User: The target is Anti-sigma factor antagonist, from Tissierellia. The two sequences are below.

Target: MDVIKKDGIFYLSGEFDIFHAGNVESKIMEDYDKKSDLILDFSGVTFMDSTGLGILISMLKELEEDGNTILVKNATKRIKKVFEITELDKVFGIND

Starting antibody Fv, each chain numbered sequentially from its first residue: VH: QVQLVQSGGGLVKPGGSLRLSCAASGFTFDYFRMSWIRQAPGKGLEWVSDISFYRGSTEYADFVKGRLTISRDNVKNSMYLHMNSLRVEDTAVYYCARFFGFLDVWGQGTLVTVSA VL: EIVMTQSPGTLSLSPGETATLSCRASQMIDDDFVAWYQQRRGQAPRLLIYGASYRATDTPDRFRGSGSGTDFILTISRLEPEDFAVYYCQYRDKHLATFGQGTKLEIK

Backbone model:
């Protein structure tokens, strides 16, 4: 699981699961500008389970303390289904 | 440690009422859809009801027929099943479960016995 | 309405053998919404397989889910004593959760 920041957007690639989610969170929060919404590009995410979604929710809760949110862009059809069945598509802007 | 702890079951006569409770810990309850599942003695699993975190929408199995009401309290990290007009056929172990794509965390179960 | 039908109802095997459990949907369904649960005697169910073929956290690799369309299979290789339990398949779309009636895997 790799994280690359470009032009204020964090690009994620690989599997977002229990083995990788903690490292992903650390890398994002290290470079995140706490003045704005966190934008994650999911075009490279090939797999995500409940552990990965749980980390996103934990990050969202932290960002909400400062009035910011998380927006997920460019998720694949398979990953969008995970957000939709959990109704988290409404929270993370999946279809915006 | 993600955990669901249930309480509130017991023995009740037909026509009676009970409230089942499900207390959550170890996760951000506010962002999870929650479910009630039941299992009559010696029988399989049967979905009863869901409650969403988003807009508080609820869904019920057809056999409920307005007798059971699901609710949640995000301040107390708890979900409830309000059971009214109970019938003998409602006798079952009732499980609460966290919905996160699938039912990935289950409570220990609460026995409800409806008997004359 | 979608009905999930499991077979066999009861399967009697010995430790070390391989179990094959079937779940058939009444119509074509999206396998991304199919799951398998294990329930040991006296315990709550637990999630084993989701999306028809992905193992949940802590599910041993001897558990394998497969199938698509209307036919779904749970295969359990090299049965351990703790694997003798009841297994439920489930289909869940946006509005309905439907369980199969269960397959009891019992020790011979």
């Amino acid at each position: 699981m790799d994280v690359i920041k470009k032009d204020g957007i964090f690009y994620l690639s690989g599997e977002f699961d229990i083995f990788h989610a903690g490292n992903v969170e650390s890398k994002i929060m290290e470079d995140y500008d706490k003045k704005s919404d966190l934008i994650l590009d999911f075009s490279g995410v090939t797999f995500m389970d409940s552990t990965g979604l749980g980390i996103l929710i934990s990050m969202l809760k932290e960002l909400e303390e400062d009035g910011n949110t998380i927006l997920v862009k460019n998720a694949t059809k398979r990953i969008k289904k995970v957000f939709e069945i959990t109704e988290l598509d409404k929270v993370f802007g999946i279809n915006d | 440690q993600v955990q669901l702890v249930q309480s509130g079951g017991g023995l009740v006569k037909p026509g009676g009422s009970l409230r089942l409770s499900c207390a959550a810990s170890g996760f951000t309850f506010d962002y999870f859809r929650m479910s009630w599942i039941r299992q009559a003695p010696g029988k399989g699993l049967e979905w009863v009801s869901d409650i969403s975190f988003y807009r508080g929408s609820t869904e019920y199995a057809d056999f409920v027929k307005g007798r059971l009401t699901i609710s949640r309290d995000n301040v107390k990290n708890s979900m409830y099943l309000h059971m009214n007009s109970l019938r003998v056929e409602d006798t079952a172990v009732y499980y609460c479960a966290r919905f996160f794509g699938f039912l990935d965390v289950w409570g220990q179960g609460t026995l409800v016995t409806v008997s004359a | 309405e979608i009905v999930m039908t499991q077979s066999p109802g009861t399967l009697s095997l010995s430790p070390g053998e391989t179990a094959t459990l079937s779940c058939r949907a009444s119509q074509m369904i999206d396998d991304d919404f199919v799951a398998w649960y294990q329930q040991r005697r006296g315990q709550a169910p637990r999630l084993l397989i989701y999306g028809a073929s992905y193992r949940a956290t802590d599910t041993p690799d001897r558990f394998r889910g497969s199938g698509s369309g209307t036919d779904f299979i749970l295969t359990i290789s090299r049965l351990e004593p703790e694997d003798f339990a009841v297994y439920y398949c489930q289909y869940r779309d946006k509005h309905l959760a439907t369980f199969g009636q269960g397959t009891k895997l019992e020790i011979k």

Advisor: Every structure and every binding outcome discussed here is computed by structure prediction; none of it has been measured.

User: Trial 1 is H:G101I, in CDR-H3. How does it compare with the starting design?

Advisor: It is predicted to bind about equally well, so the running best stays as it was. H:Gly101 only grazes target Ile85 and Thr86. H:Ile101 rests against target Ser50 and Val82 instead, and H:Phe102 picks up Ile85, but neighboring H:Phe100 loses Leu88. The gains and the loss may roughly cancel.

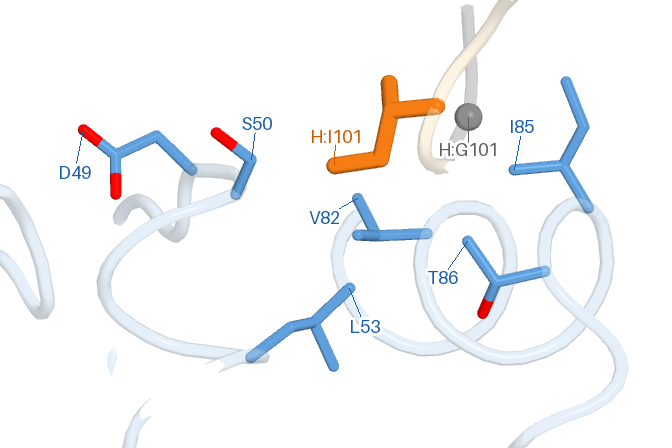
H:G101I, old side chain gray and new one orange, with target residues Asp49, Ser50, Leu53, Val82, Ile85 and Thr86 in blue. These views use one predicted model apiece and draw its polar contacts as dashes; the description keeps to bonds found in a majority of the models.

User: Trial 2 turns to the residue next door, with H:F100W. What happens?

Advisor: The edit is computed to be favorable, and H:Trp100 joins the running best. H:Phe100 lies against target Ser50, Leu53, Ile57, Thr86 and Leu88. The tryptophan sits against Asp49, Ser50 and Val82, while L:Phe33 gains contact with target Lys81. Tryptophan's larger aromatic surface may suit this mixed patch, though the contacts alone don't prove it.

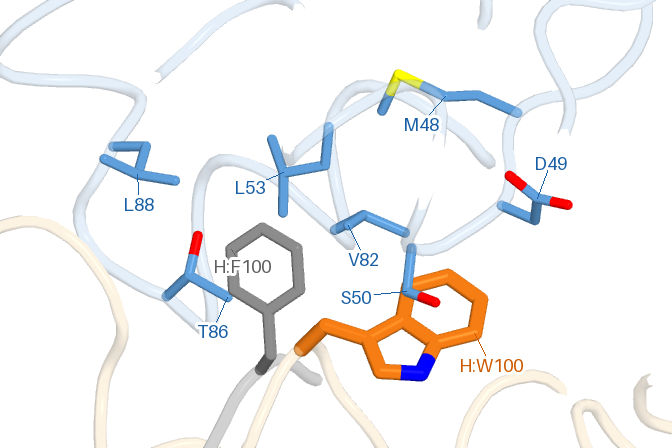
H:F100W, with target residues Met48, Asp49, Ser50, Leu53, Val82, Thr86 and Leu88.

User: Trial 3 combines four edits: H:S52Y/H:W100Q/L:Y54A/L:K94L. How does that set do?

Advisor: It is predicted to bind far more weakly, and the running best is unchanged. The prediction settles on no reliable placement, so only the old contacts can be read. H:Ser52 in CDR-H2 hydrogen-bonds target Glu87, and H:Trp100 covers Asp49, Ser50 and Val82. L:Tyr54 in CDR-L2 lies on Phe47 and Arg78 and hydrogen-bonds Arg78. L:Lys94 in CDR-L3 lies along Glu87, with the like charge of Lys90 nearby. The set probably gives up aromatic surface at two sites, but no single edit can be blamed.

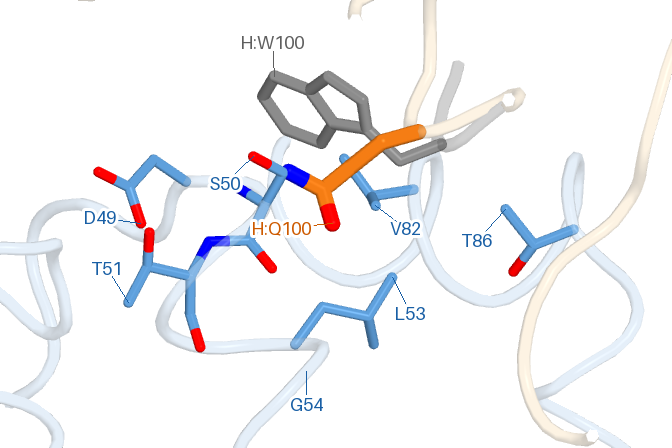
H:W100Q laid onto the earlier design's pose, with target residues Asp49, Ser50, Thr51, Leu53, Gly54, Val82 and Thr86.

User: Trial 4 is a single edit in CDR-H1, H:T28I. Does it matter?

Advisor: Yes: it is computed to be unfavorable, so H:Thr28 stays. Both the threonine and the isoleucine lie against target Ile57 and Lys61. The contacts therefore don't explain the drop.

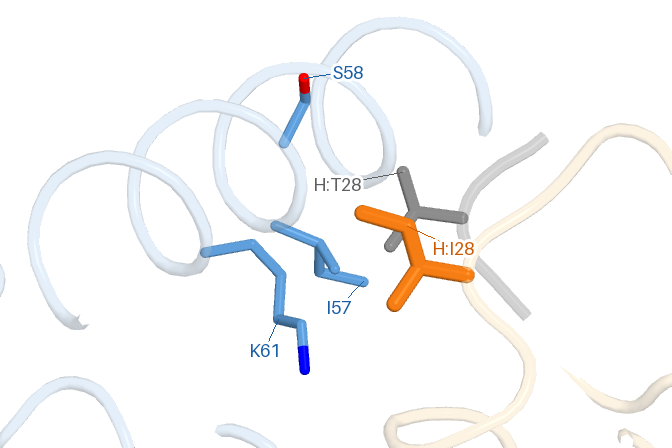
H:T28I, with target residues Ile57, Ser58 and Lys61.

User: Trial 5 is H:Y54F/L:D30W/L:Y54D. What is the result?

Advisor: The trio is predicted to bind far more weakly and is not kept. In the running best, H:Tyr54 in CDR-H2 rests on target Glu87 and Lys90, L:Asp30 in CDR-L1 forms a salt bridge with Lys81, and L:Tyr54 contacts Phe47 and Arg78. The variant's placement is too uncertain to show what replaces them. Losing the negative charge opposite Lys81 is a plausible cost, but the three edits can't be separated.

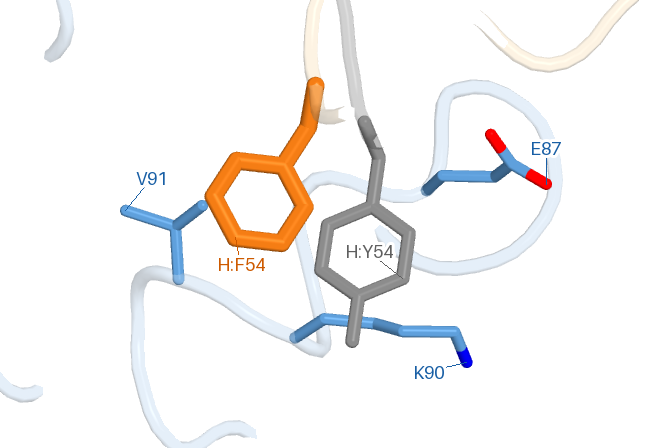
H:Y54F laid onto the earlier design's pose, with target residues Glu87, Lys90 and Val91.

User: Trial 6 is H:S52R/H:F99W/L:D93N. Where does it land?

Advisor: It is computed to be strongly unfavorable, and the running best stands. H:Ser52 hydrogen-bonds target Glu87, H:Phe99 in CDR-H3 lies against Ile85 and Thr86, and L:Asp93 in CDR-L3 just brushes Ile85. With no dependable pose for the variant, the cause stays open. An arginine at H:52 might have been expected to like Glu87, but opposite charge evidently doesn't rescue this combination.

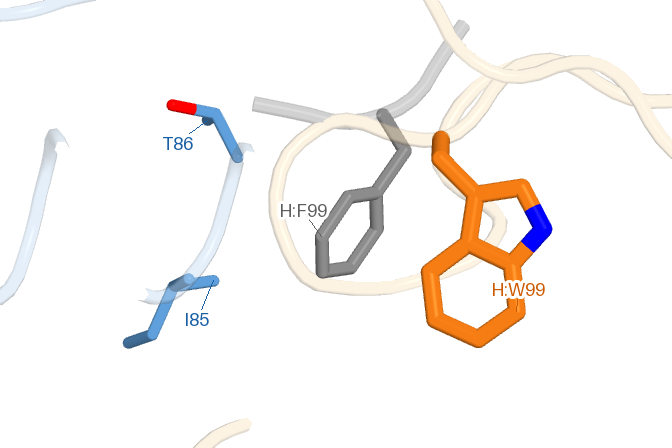
H:F99W, with target residues Ile85 and Thr86.

User: Trial 7 is H:R98S/L:D93R/L:K94V. Any better or worse?

Advisor: Far weaker binding is predicted, so none of the three is carried forward. H:Arg98 and L:Asp93 make only slight contact, with target Ser50 and Ile85 respectively. L:Lys94 does more, lying along Glu87 despite nearby Lys90. Valine there gives up a positive charge beside Glu87, which may hurt, but the new pose is unreliable and the edits came together.

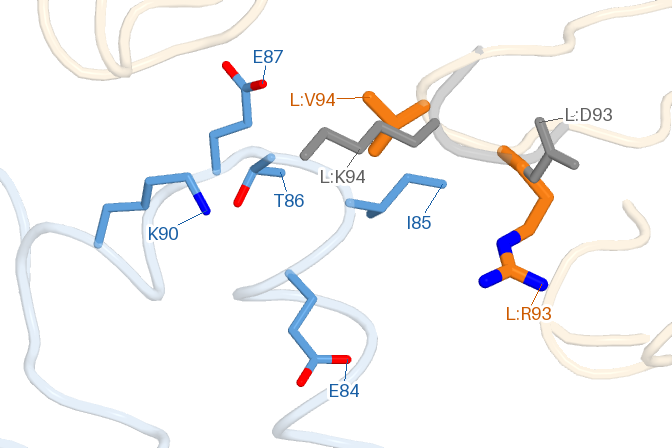
L:K94V and L:D93R laid onto the earlier design's pose, with target residues Glu84, Ile85, Thr86, Glu87 and Lys90.

User: Trial 8 has four edits: H:D30G/H:S52N/H:W100A/L:Y54R. What do they do together?

Advisor: Together they are predicted to bind far more weakly, and the running best remains. The old H:Asp30 in CDR-H1 forms a salt bridge with target Lys61, H:Ser52 bonds to Glu87, H:Trp100 covers Asp49, Ser50 and Val82, and L:Tyr54 engages Phe47 and Arg78. No trustworthy new pose emerges. Glycine cannot supply the charge that pairs with Lys61, which is one likely cost among several.

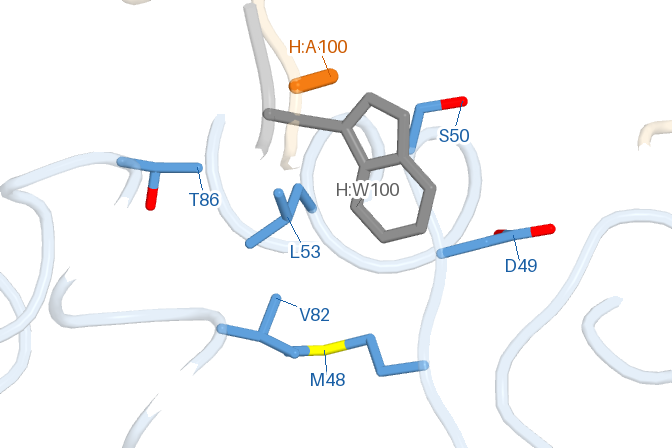
H:W100A, with target residues Met48, Asp49, Ser50, Leu53, Val82 and Thr86.

User: Trial 9 is H:T28F/H:F32Y/L:F33Y. How does it fare?

Advisor: The combination is predicted to bind more tightly, and all three edits enter the running best. H:Phe28 keeps the contacts of H:Thr28 with target Ile57 and Lys61 and adds Ser58. H:Tyr32 keeps Ile57 but gives up Gly54. L:Tyr33 still lies on Lys81 and Ile85. The wider reach of phenylalanine at H:28 may help, though the gain belongs to the set.

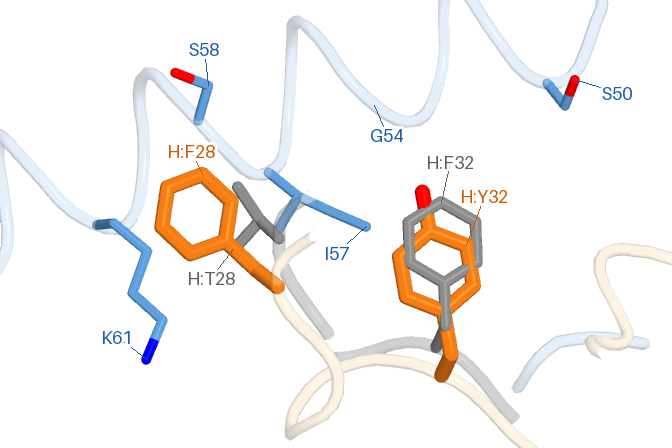
H:T28F and H:F32Y, with target residues Ser50, Gly54, Ile57, Ser58 and Lys61.

User: Trial 10 brings H:G101I back, now as H:R33K/H:G101I/L:Y54R. What is the outcome?

Advisor: It is computed to be unfavorable, and the running best doesn't change. H:Lys33 in CDR-H1 keeps the salt bridge that H:Arg33 makes with target Glu87. H:Ile101 reaches Val82, but H:Trp100 loses that same residue. H:Tyr54 also loses Glu87, and H:Asp104 loses its hydrogen bond to Ser50. L:Arg54 stays on Phe47 but now sits near Arg78, where like charges probably repel.

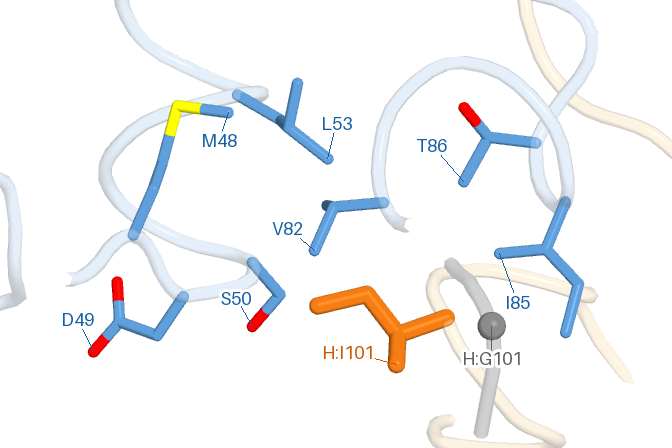
H:G101I, with target residues Met48, Asp49, Ser50, Leu53, Val82, Ile85 and Thr86.

User: Trial 11 is H:F28E/H:Y31W/H:Y54I/H:D104W. How does the interface respond?

Advisor: Far weaker binding is predicted, the pose shifts, and the set is dropped. H:Glu28 gains a salt bridge with target Lys61. H:Trp31, however, loses the contacts of H:Tyr31 with Leu60 and Val91 and its hydrogen bond to Glu64. H:Ile54 moves from Glu87 and Lys90 to Leu60 and Glu64, and H:Trp104 finds no steady partner in place of Ser50. H:Ser52 and H:Phe53 lose Glu87 as well. One new charge pair apparently cannot offset the rest.

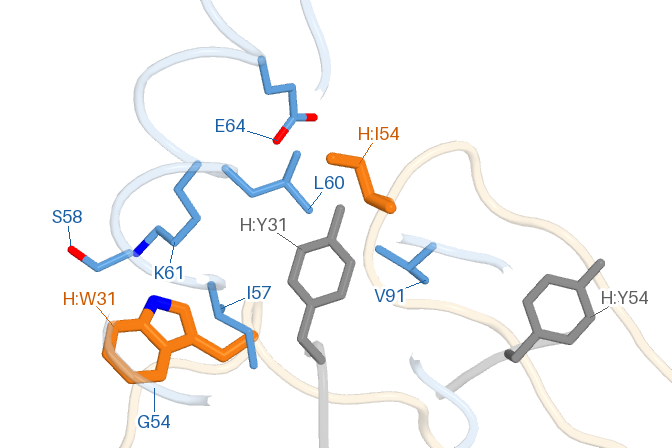
H:Y31W and H:Y54I, with target residues Gly54, Ile57, Ser58, Leu60, Lys61, Glu64 and Val91.

User: Trial 12 is H:D30E/H:Y32H/H:W100G. What is predicted?

Advisor: The trio is predicted to bind far more weakly, leaving the running best in place. H:Glu30 preserves the salt bridge with target Lys61, so that pairing isn't what is lost. H:His32 merely skims Ile57. H:Gly100 has only faint contact with Ser50, Leu53 and Thr86, where H:Trp100 covers Asp49, Ser50, Leu53 and Val82. Loss of bulk at H:100 is a likely contributor, though not an isolated one.

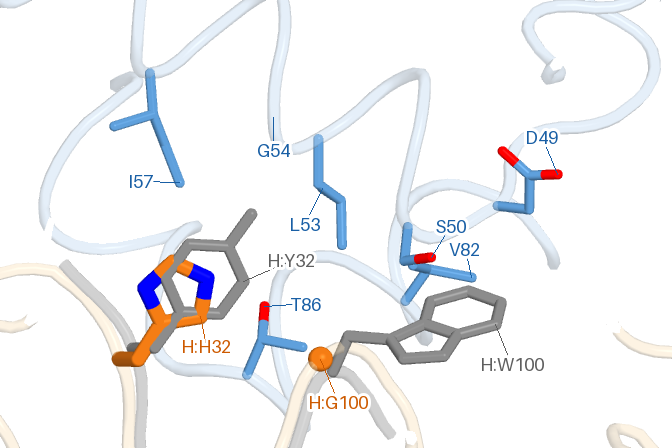
H:W100G and H:Y32H, with target residues Asp49, Ser50, Leu53, Gly54, Ile57, Val82 and Thr86.

User: Trial 13 is H:S52R/L:D30N/L:Y33F. Does it change the running best?

Advisor: No; it is computed to be strongly unfavorable. H:Ser52 bonds to target Glu87, L:Asp30 pairs with Lys81, and L:Tyr33 lies on Lys81 and Ile85. Asparagine is close to aspartate in size but neutral, so the lost charge may matter. The variant's pose is too uncertain to confirm that or to divide the blame.

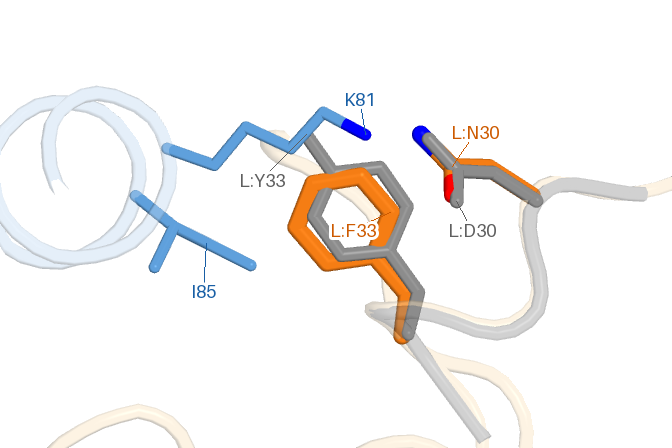
L:Y33F and L:D30N laid onto the earlier design's pose, with target residues Lys81 and Ile85.

User: Trial 14 tests H:R33K alone. Is lysine as good as arginine?

Advisor: Not in this background: it is predicted to bind more weakly, and H:Arg33 stays. The salt bridge with target Glu87 survives, so loss of charge is not the reason. The visible change is that H:Tyr54 loses contact with Glu87, which is at most a partial explanation.

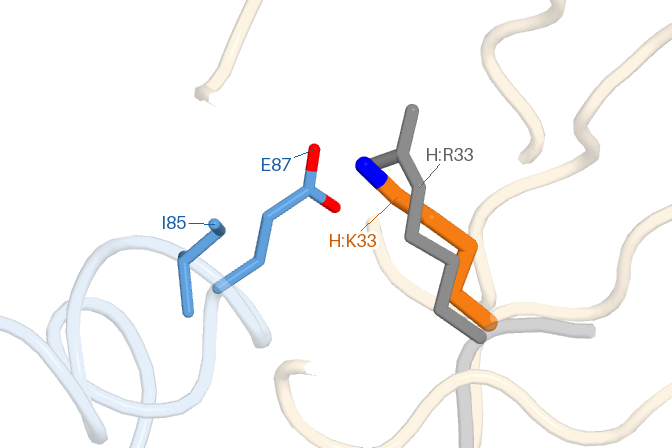
H:R33K, with target residues Ile85 and Glu87.

User: Trial 15 is H:S52N/H:F53H/H:W100A. How does it compare?

Advisor: It is predicted to bind far more weakly and is set aside. H:Asn52 keeps the hydrogen bond to target Glu87. H:His53 in CDR-H2 has no lasting contact, whereas H:Phe53 covers Glu87, Leu88 and Val91. H:Ala100 only brushes Ser50 and Thr86, and H:Tyr54 loses Glu87. The likely cost is aromatic surface, at H:53, H:100 or both.

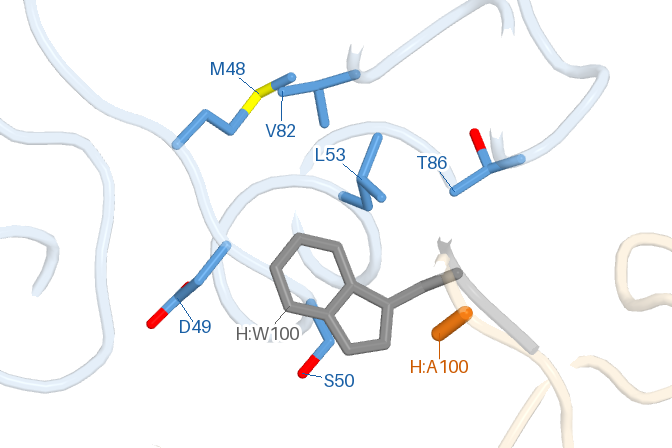
H:W100A, with target residues Met48, Asp49, Ser50, Leu53, Val82 and Thr86.

User: Trial 16 is H:Y31L/L:D30G/L:Y33L/L:Y50F. What becomes of these contacts?

Advisor: The set is computed to be unfavorable, with a different pose, and the running best holds. H:Leu31 keeps target Ile57 and Val91 but loses Leu60, Lys61 and the hydrogen bond to Glu64. L:Gly30, L:Leu33 and L:Phe50 all lack steady contacts, where their predecessors meet Lys81, Ile85 and Phe47. Leucine cannot make tyrosine's side-chain hydrogen bond, a probable part of the loss.

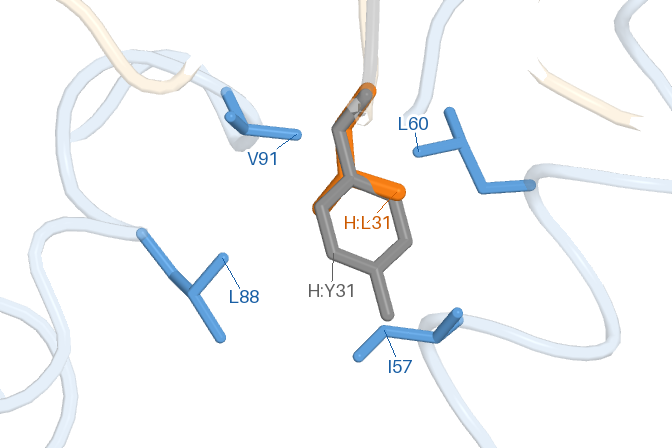
H:Y31L, with the old binder laid onto the new pose and target residues Ile57, Leu60, Leu88 and Val91.

User: Trial 17 is H:D30G/H:F53H/H:W100A. What does this one show?

Advisor: Far weaker binding is predicted, and nothing is carried forward. H:Gly30 loses the salt bridge with target Lys61. H:His53 this time lies on Glu87 and Leu88, and its side chain hydrogen-bonds the backbone of Thr86 and Glu87, but Val91 is lost. H:Ala100 keeps only Ser50 of the old tryptophan's contacts. The new hydrogen bonds seem unable to repay the lost charge pair and bulk.

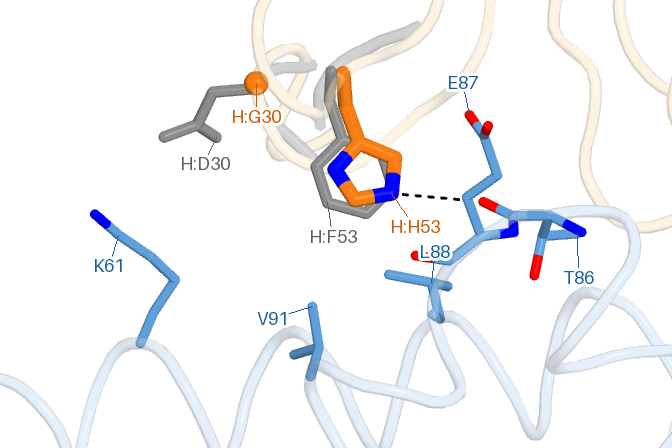
H:F53H and H:D30G, with target residues Lys61, Thr86, Glu87, Leu88 and Val91.

User: Trial 18 is H:R33K/H:W100A/H:G101I/L:D93T. How do these four do together?

Advisor: They are predicted to bind more tightly, and all four become part of the running best. H:Ile101 takes up target Asp49, Ser50 and Val82, contacts that H:Trp100 held, while H:Ala100 has only marginal contact. H:Lys33 keeps its salt bridge with Glu87, and its side chain hydrogen-bonds the backbone of Ile85. L:Thr93 still just grazes Ile85. H:Phe99 adds Thr86, L:Lys94 regains Glu87, and L:Tyr50 hydrogen-bonds the backbone of Met48, though H:Tyr54 loses Glu87. Plausibly, isoleucine at H:101 makes up for the bulk removed at H:100, but the edits aren't isolated.

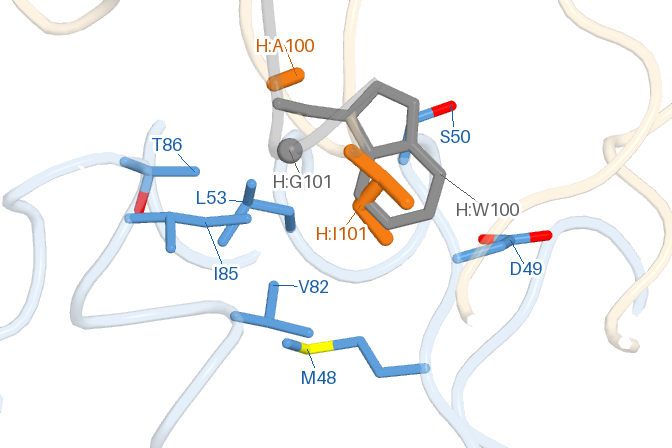
H:W100A and H:G101I, with target residues Met48, Asp49, Ser50, Leu53, Val82, Ile85 and Thr86.

User: Which design is the overall best?

Advisor: The trial 18 design, which is predicted to bind far more tightly than the starting one. It carries H:T28F/H:F32Y/H:R33K/H:F100A/H:G101I and L:F33Y/L:D93T.

Final design: VH: QVQLVQSGGGLVKPGGSLRLSCAASGFFFDYYKMSWIRQAPGKGLEWVSDISFYRGSTEYADFVKGRLTISRDNVKNSMYLHMNSLRVEDTAVYYCARFAIFLDVWGQGTLVTVSA VL: EIVMTQSPGTLSLSPGETATLSCRASQMIDDDYVAWYQQRRGQAPRLLIYGASYRATDTPDRFRGSGSGTDFILTISRLEPEDFAVYYCQYRTKHLATFGQGTKLEIK

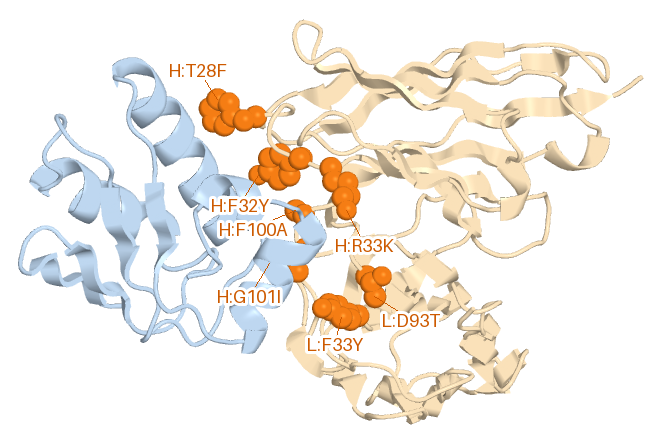
The whole final complex, target pale blue and binder pale orange, with the side chains that differ from the start as orange spheres.

User: So what does this target want from a binder?

Advisor: The predictions favor charge pairs around a greasy, partly aromatic core. Acids at H:30 and L:30 meet target Lys61 and Lys81, and a base at H:33 meets Glu87. Sets that remove either acid all fare worse, though never as single edits. Lysine at H:33 is predicted weaker alone yet sits in the best design, so arginine there remains worth retesting.

Tyrosine at H:31 suits Ile57, Leu60, Val91 and Glu64, combining surface with a hydrogen bond. Phenylalanine at H:53 covers Leu88 and Val91, and the sets with histidine there do badly. At H:28, phenylalanine belongs to a favorable set, while isoleucine alone is unfavorable.

H:100 and H:101 are best designed as a pair facing Asp49, Ser50 and Val82. Tryptophan beside glycine works, as does alanine beside isoleucine. Small residues at both positions appear only in sets that do far worse, and tryptophan beside isoleucine appears only in an unfavorable one.

The predictions also favor keeping H:Ser52 near Glu87 and L:Tyr54 on Phe47 and Arg78, since every set that changes either is predicted to bind more weakly. Avoid placing a positive charge at L:54, beside Arg78. These last lessons come from combined edits, so single changes would be the clearest next test.